Mutating a minibinder against a phosphoesterase

The target is a phosphoesterase from Thermoanaerobacterales: MKIGVLSDTHGIKYTAEKAVENMKDVNMVLHAGDLVSDARHLEVLKYKVHYVAGNCDFYSLESTEKILEIHDKRIFLTHGHIYKVKFGYKKLLARAKQLFADVVVFGHTHLPKNIYIDNILLFNPGSTALPKNGGPGTFGILEITKENINSYIDTVKI

The starting minibinder, our first template, is: QLPRYERMMELMQAHDEAIDAFIEENGENMSEEEKDLVDRYDELFRAFFRLLYLEYLRERRRRQQQ

The predicted pose of the binder on its target:
């Protein structure tokens, strides 16, 4: 299963569209929030998208958390703002453990992250539109099999 | 001289570095309210640069259509 991951698209549909074009053949897309309207735009473009509300989605009725099961792996999808991810991962990890997550997909920081802590993959694709510390926008790829999880971050090529 | 867009991107990078330094120095001593204020300040500053980025993309498209 190949999964495209993006976040913090902030209404800039052009870079979000380029990101999914750069992903090529993905089975689904995860969008970690800011903004739900961008994820819905990708659904109009015929992508299968799972998404959550971020901190800038003030009036959204969409969930702030989702759990997906891919093979035997549990993916916790959240924007991360509720867990203060700009200040550390302690709260996010505590929640992920409560949910028995193997992977946490999050956003909010605009900074890519691809690390294991306590055998949980913390995966942030960064921002397609407004990357922290300059440079090109980014997106993520998760490849999940019954045996393993492979993950990488790549740059949006305009 | 740097174009106005490049100068604005340098300001965003300086902001990112300042926020990271502030959090590294003070994060363990910050209340939850202080963390929320820093987060809101960071998001507001970044929202300002969103408008400039949209203008840059519009200008780039106009030049490519000529």
């Amino acid at each position: 299963m190949k999964i495209g991951v993006l976040s913090d698209t902030h209404g800039i549909k052009y870079t979000a569209e380029k990101a999914v074009e750069n992903m090529k053949d993905v089975n689904m897309v995860l969008h970690a929030g800011d903004l739900v309207s961008d994820a819905r735009h990708l659904e109009v473009l015929k992508y299968k998208v799972h998404y959550v509300a971020g901190n800038c989605d003030f009036y959204s009725l969409e969930s702030t958390e989702k759990i997906l099961e891919i093979h035997d792996k549990r993916i916790f999808l959240t924007h991360g703002h509720i867990y203060k991810v700009k200040f550390g991962y302690k709260k996010l990890l505590a929640r992920a453990k409560q949910l028995f997550a193997d992977v946490v997909v999050f956003g909010h920081t605009h900074l890519p992250k691809n690390i294991y802590i306590d055998n949980i993959l913390l995966f942030n694709p960064g921002s397609t539109a407004l990357p922290k510390n300059g440079g090109p926008g980014t997106f993520g790829i998760l490849e999940i099999t019954k045996e393993n999880i492979n993950s990488y971050i790549d740059t949006v090529k305009i | 001289q740097l174009p106005r867009y490049e100068r604005m991107m340098e300001l965003m990078q300086a902001h990112d570095e300042a926020i990271d330094a502030f959090i590294e120095e003070n994060g363990e001593n910050m209340s939850e309210e202080e963390k929320d204020l820093v987060d809101r300040y960071d998001e507001l500053f970044r929202a300002f640069f969103r408008l400039l980025y949209l203008e840059y993309l519009r200008e780039r498209r106009r030049r490519q259509q000529q």

None of these binders has been made or tested, so every structure and binding effect here is a prediction.

1. For the D39K+R50E+L54F candidate, the interface is predicted to be far weaker. In the template, D39 forms a salt bridge with target K86 and a hydrogen bond to H108, R50 hydrogen-bonds to the backbone of target H10, and L54 rests on target I12. The candidate has no reliable pose, but reversing the charges at 39 and 50 plausibly upsets those polar contacts.

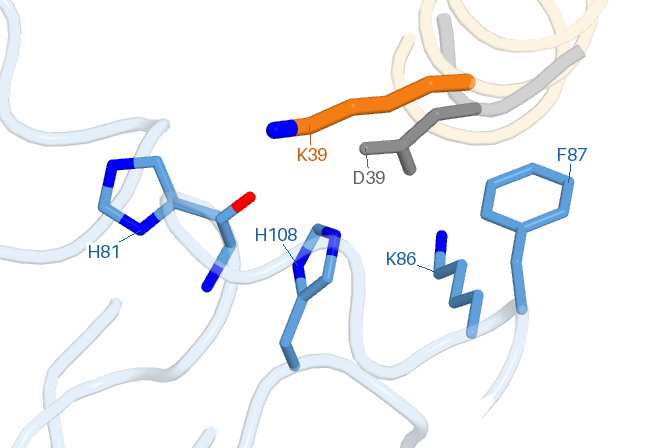
D39K overlaid on the template's pose near target H81, K86, F87 and H108, with the old side chain gray, the new one orange and target residues blue. Only one of the repeated predictions is pictured each time, with dashes for its possible hydrogen bonds; the text goes by what most predictions agree on, which may be fewer bonds.

2. With D39Y+R50L+L54I, the modelled complex seems more loosely bound. Its arrangement is uncertain, so we reason from the template. Tyrosine has no negative charge to offer target K86, and leucine's side chain cannot donate a hydrogen bond to target H10. Either loss could matter.

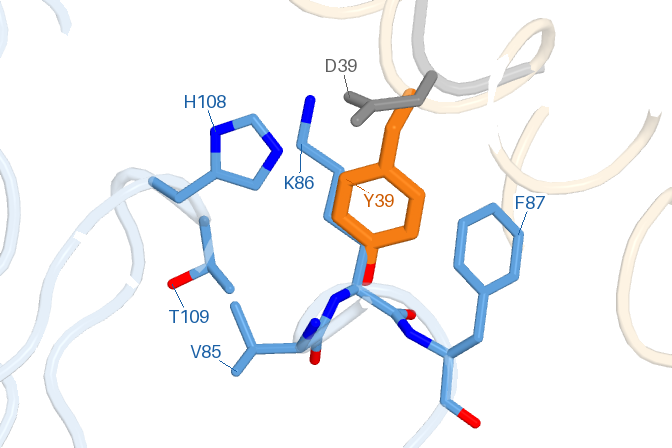
D39Y overlaid on the template's pose near target K86, F87 and H108.

3. After E32Q+R50Y, the binder is expected to bind more loosely, and it finds no dependable placement. Glutamine removes the charge that pairs E32 with target K91. Tyrosine puts a rigid ring where a flexible arginine reaches among target H10, I12 and L130, which may be a poor fit.

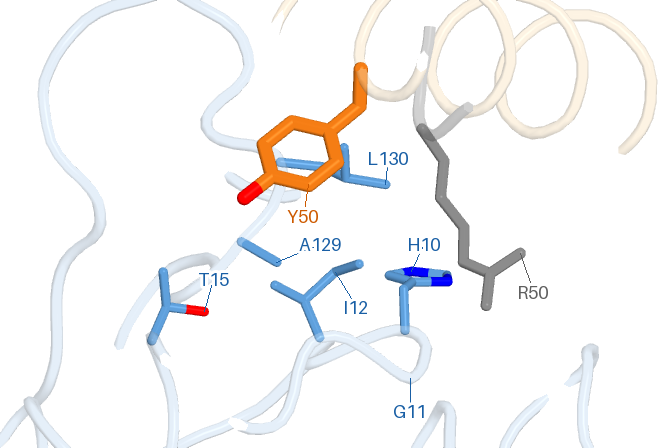
R50Y with target H10, I12, A129 and L130.

4. For E43W+F49N+R61F, the computed interface is much weaker. The template's E43 pairs with target K86 and lies against H108, R61 leans on target Y14, and F49 has no lasting contact. We have no trustworthy new pose, but a bulky, uncharged tryptophan seems ill suited to the polar site around position 43.

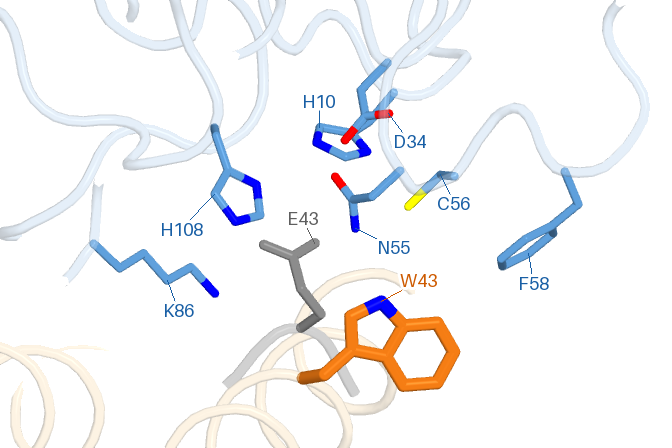
E43W with target D34, N55, K86 and H108.

5. With E32K+K35Y+R60F, the complex seems far more loosely bound in the prediction. E32K sets a positive charge opposite target K91, so attraction may become repulsion. The template's K35 lies on target F87 and R60 grazes target I158, but the model is too uncertain to show what rings do in their place.

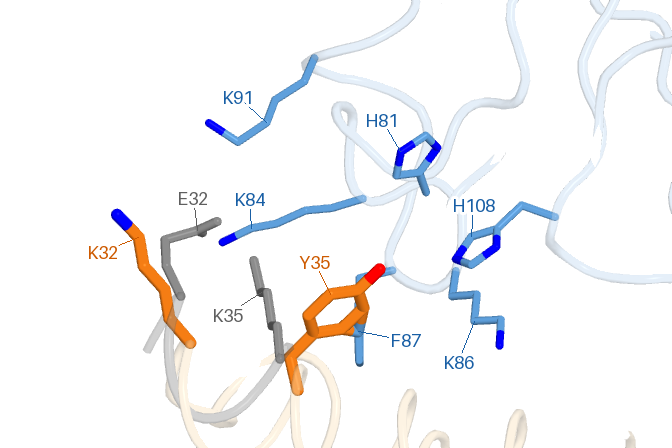
K35Y and E32K with target K84, K86, F87 and K91.

6. After D20E+E43K, the binder is predicted to bind much more loosely, with no settled pose. Both original residues form salt bridges, D20 with target K132 and E43 with target K86. D20E only lengthens the acid, so E43K is the likelier culprit: although it removes a like charge beside target D34, it brings one up to K86.

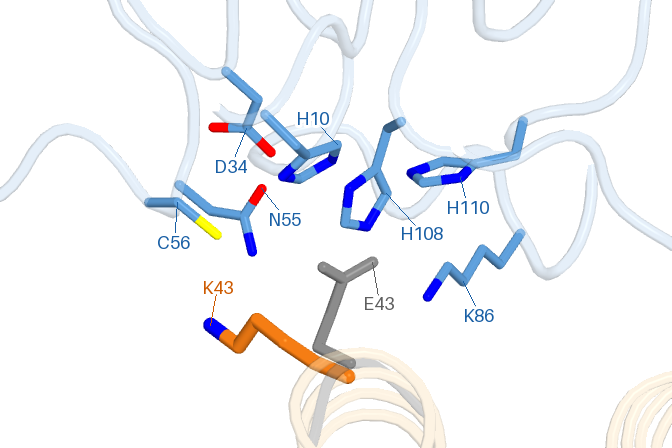
E43K with target D34, N55, K86 and H108.

7. For A14E+R46Y+L54Q, the interface is predicted to hold about as well as before. Tyrosine takes over R46's packing on target H110 and L130 without placing a positive charge near target K132. Q54 still meets target I12, and binder position 14 stays out of contact. Elsewhere, binder M12 reaches target L130 and binder D16 pairs with target K132. These contacts bring no net gain, so we keep the template.

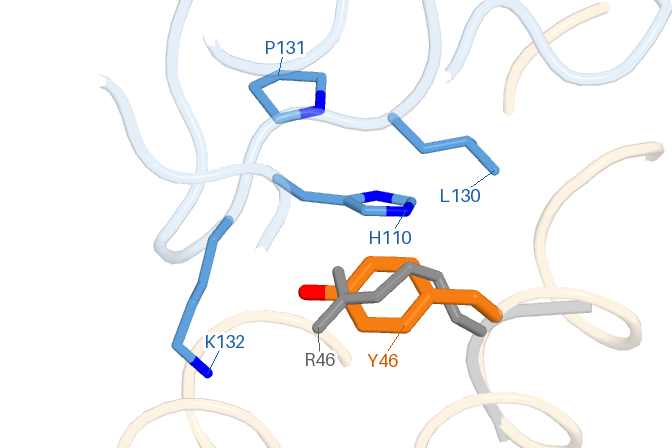
R46Y with target H110, L130, P131 and K132.

8. With F49W+L57F, the modelled complex seems about as tightly bound. W49 only brushes target L130, while F57 gives up the leucine's contact with target Y14, and binder R61 loses Y14 too. That packing appears to contribute little, and the template stands.

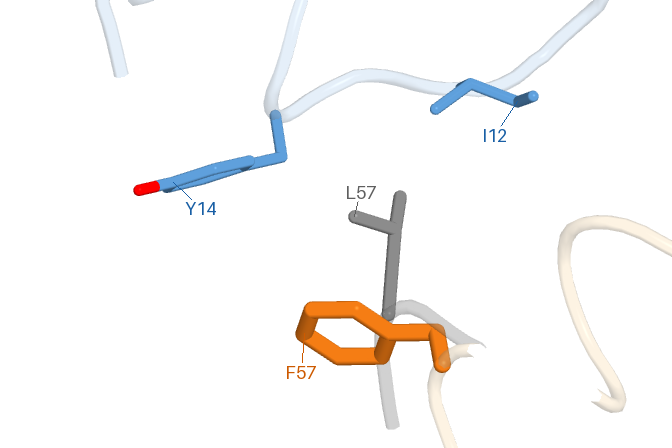
L57F with target I12 and Y14.

9. After M9N+R50K, the binder is expected to bind tighter, and this becomes the template. K50 keeps the hydrogen bond to the target's H10 backbone and the packing on I12, though it no longer packs on H10 or L130. Position 9 has no stable contact before or after, while binder R60 settles onto target I158. Lysine may fit more easily while keeping arginine's charge, but we cannot separate the two mutations.

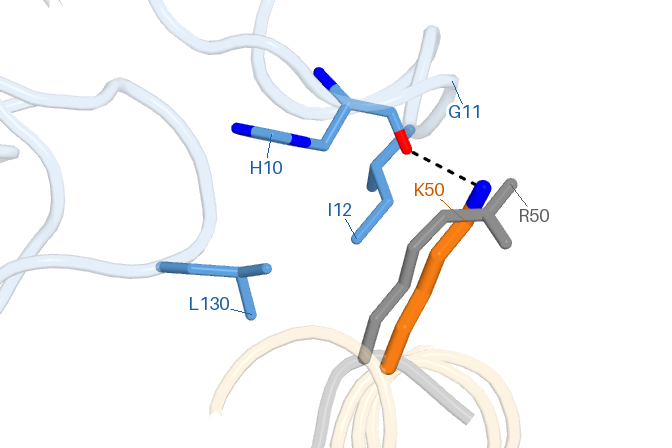
R50K with target H10, G11, I12 and L130.

10. For R40W+D42P, the predicted interface is far weaker and the pose is unreliable. R40 has no regular partner on the target, but D42 forms a salt bridge with target K86. Proline removes that charge and, lacking a backbone NH, may also distort the binder's second helix.

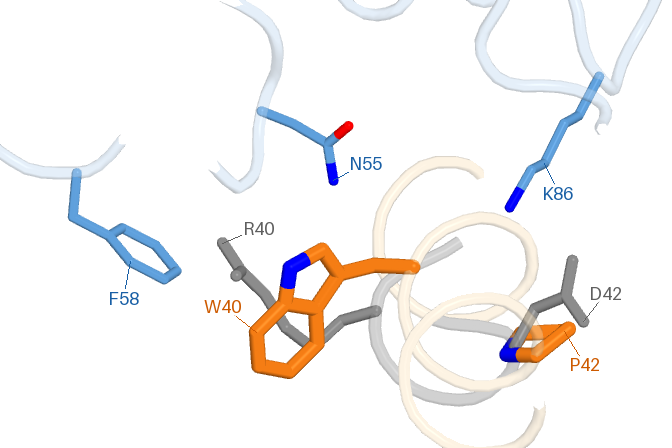
R40W and D42P overlaid on the template's pose near target N55, F58 and K86.

11. With D39F+K50L, the computed complex seems much more loosely bound. No clear pose emerges, but these hydrophobic side chains can reproduce neither D39's polar bonds to target K86 and H108 nor K50's hydrogen bond to target H10. Packing alone is probably a poor substitute.

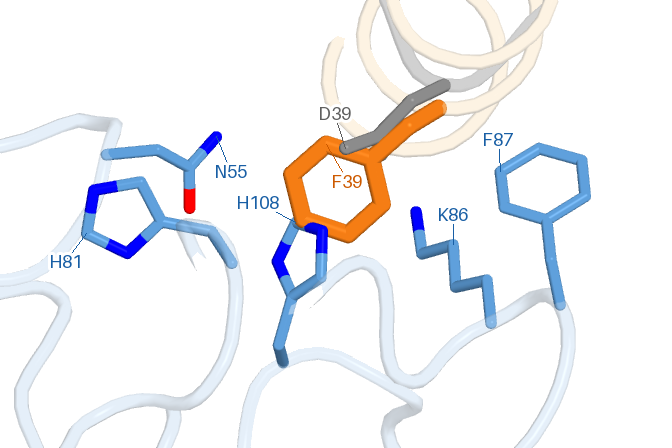
D39F overlaid on the template's pose near target K86, F87 and H108.

12. After D16H+D39G+L54I, the binder is predicted to bind far more loosely, and its placement is uncertain. D16 pairs with target K132 and hydrogen-bonds to the N133 backbone, and histidine lacks its negative charge. Glycine strips away the side chain facing target K86 and may loosen the helix. Beside these, L54I at target I12 looks mild.

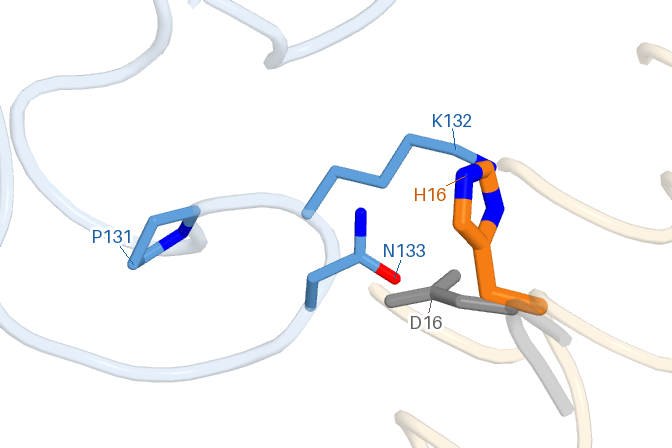
D16H overlaid on the template's pose near target P131, K132 and N133.

13. For M12I+R46Y+F49M, the interface is predicted to be stronger, and we carry all three mutations forward. Binder M12 only skims target P131, whereas the isoleucine packs on N133. Y46 covers target H110 and L130 without the like charge near K132, and M49 just brushes L130. Binder Y5 and N9 now hydrogen-bond to the target's G135 backbone, and N9 lies against G134, although R61 leaves target Y14. R46Y also appears in candidate 7 with no net benefit, so the gain may come from the other mutations or the combination.

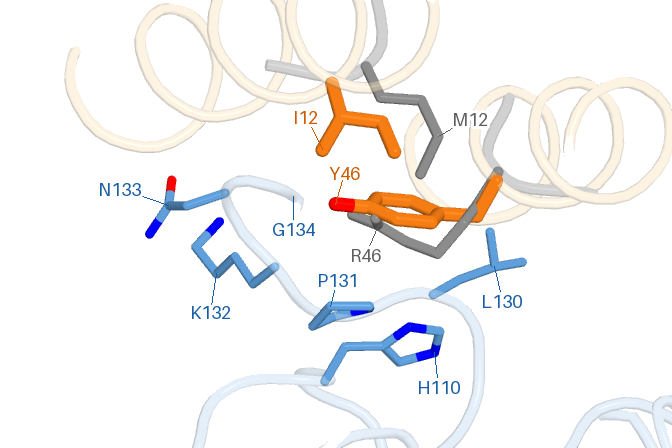
R46Y and M12I with target H110, L130, P131, K132 and N133.

14. With E43Q+Y46Q, the modelled complex seems far more loosely bound and lacks a credible pose. Q43 keeps roughly the shape of glutamate but cannot form its salt bridge with target K86. Q46 offers target H110 and L130 less packing surface than either tyrosine or arginine. Both losses may contribute.

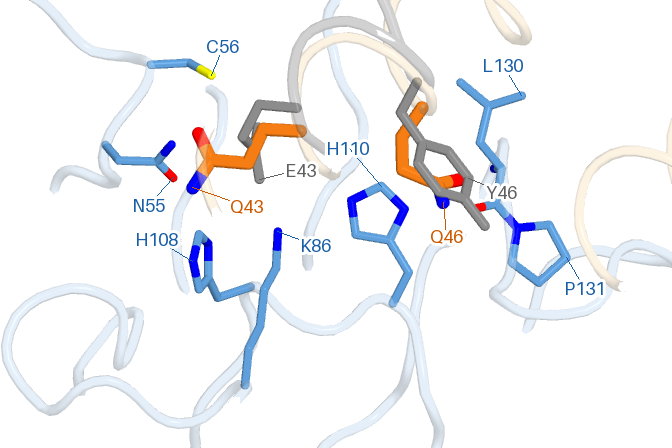
Y46Q and E43Q overlaid on the template's pose near target K86, H108, H110 and L130.

15. After Y56K+R60H, the binder is expected to bind much more loosely. In the template, Y56 grazes target I158, while R60 packs on I158 and hydrogen-bonds to its backbone and to target Y14. Neither replacement holds a contact. Binder L2 now meets target Y14 and I158, and R4 bonds to the target's G134 backbone. Meanwhile, binder Y5 and N9 let go of target G135, and Y46 leaves target L130. This suggests that the binder shifts once it loses arginine's long reach.

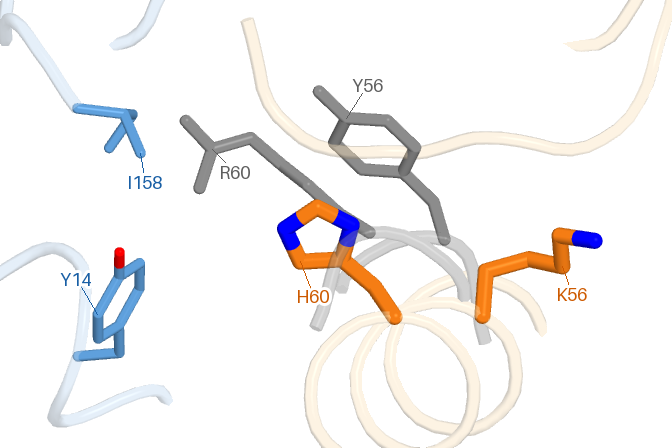
R60H and Y56K with target Y14 and I158.

16. For K35E+E43D, the computed interface is stronger, and this becomes the template. The shorter D43 keeps the salt bridge with target K86, gains a hydrogen bond to N55 and no longer crowds the like-charged target D34. E35 still lies on target F87, and its negative charge may suit the neighboring lysines. Binder D39 also gains contact with F87, while M30 loses it. The improvement belongs to the pair, since neither mutation is tried alone.

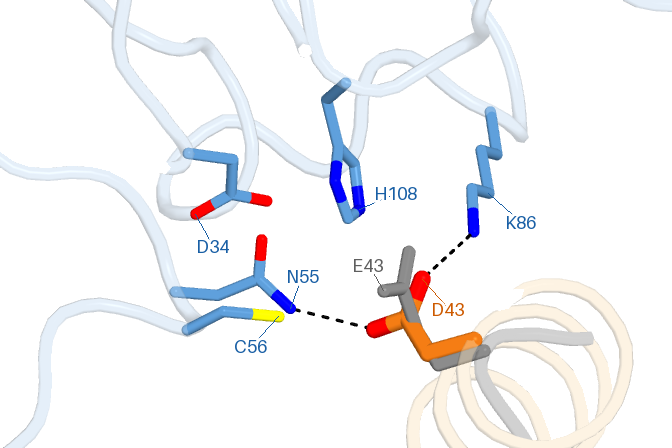
E43D with target D34, N55, K86 and H108.

The best design is candidate 16, which carries M9N+M12I+K35E+E43D+R46Y+F49M+R50K. It has a confidently modelled interface and is predicted to bind far better than the starting binder.

Its sequence is: QLPRYERMNELIQAHDEAIDAFIEENGENMSEEEEDLVDRYDDLFYAFMKLLYLEYLRERRRRQQQ

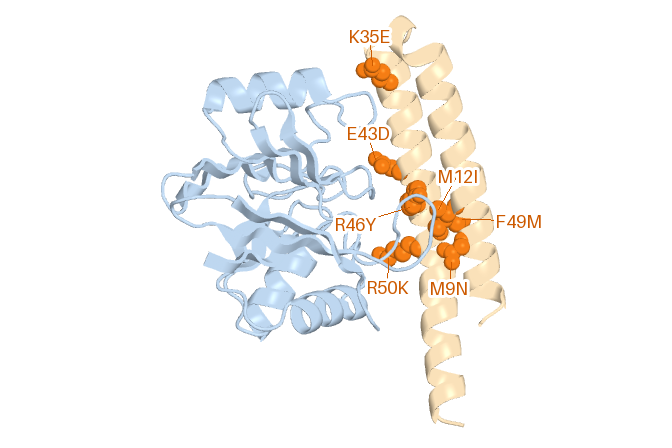
The whole final complex, with the target pale blue, the binder pale orange and the side chains that differ from the start as orange spheres.

So what does this target want? Because the mutations come in groups, each preference is an inference. Above all, the predictions favor acids facing the target's lysines: binder D39, D42 and D43 around K86, D16 and D20 at K132, E32 at K91 and D36 at K84. At position 43, aspartate appears to supply that charge while staying clear of target D34.

They also favor side chains that can hydrogen-bond to the target's loop backbone. Binder Y5 and N9 reach G135, Q13 and D16 reach N133, and the long, positive K50 and R60 reach H10 and I158.

Packing completes the modelled interface. Binder I23, E35 and V38 meet target F87, and binder I12 meets target N133. Y46 covers target H110 and L130, and Y53 lies across target I12, T15, A129 and L130. Positions 54 and 57 look more forgiving.

The predictions argue against neutralizing or reversing the acids, especially at 39 and 43, and against giving up the flexible, positive side chains at 50 and 60. They also discourage glutamine at 46, and proline or glycine in the stretch of helix that faces target K86.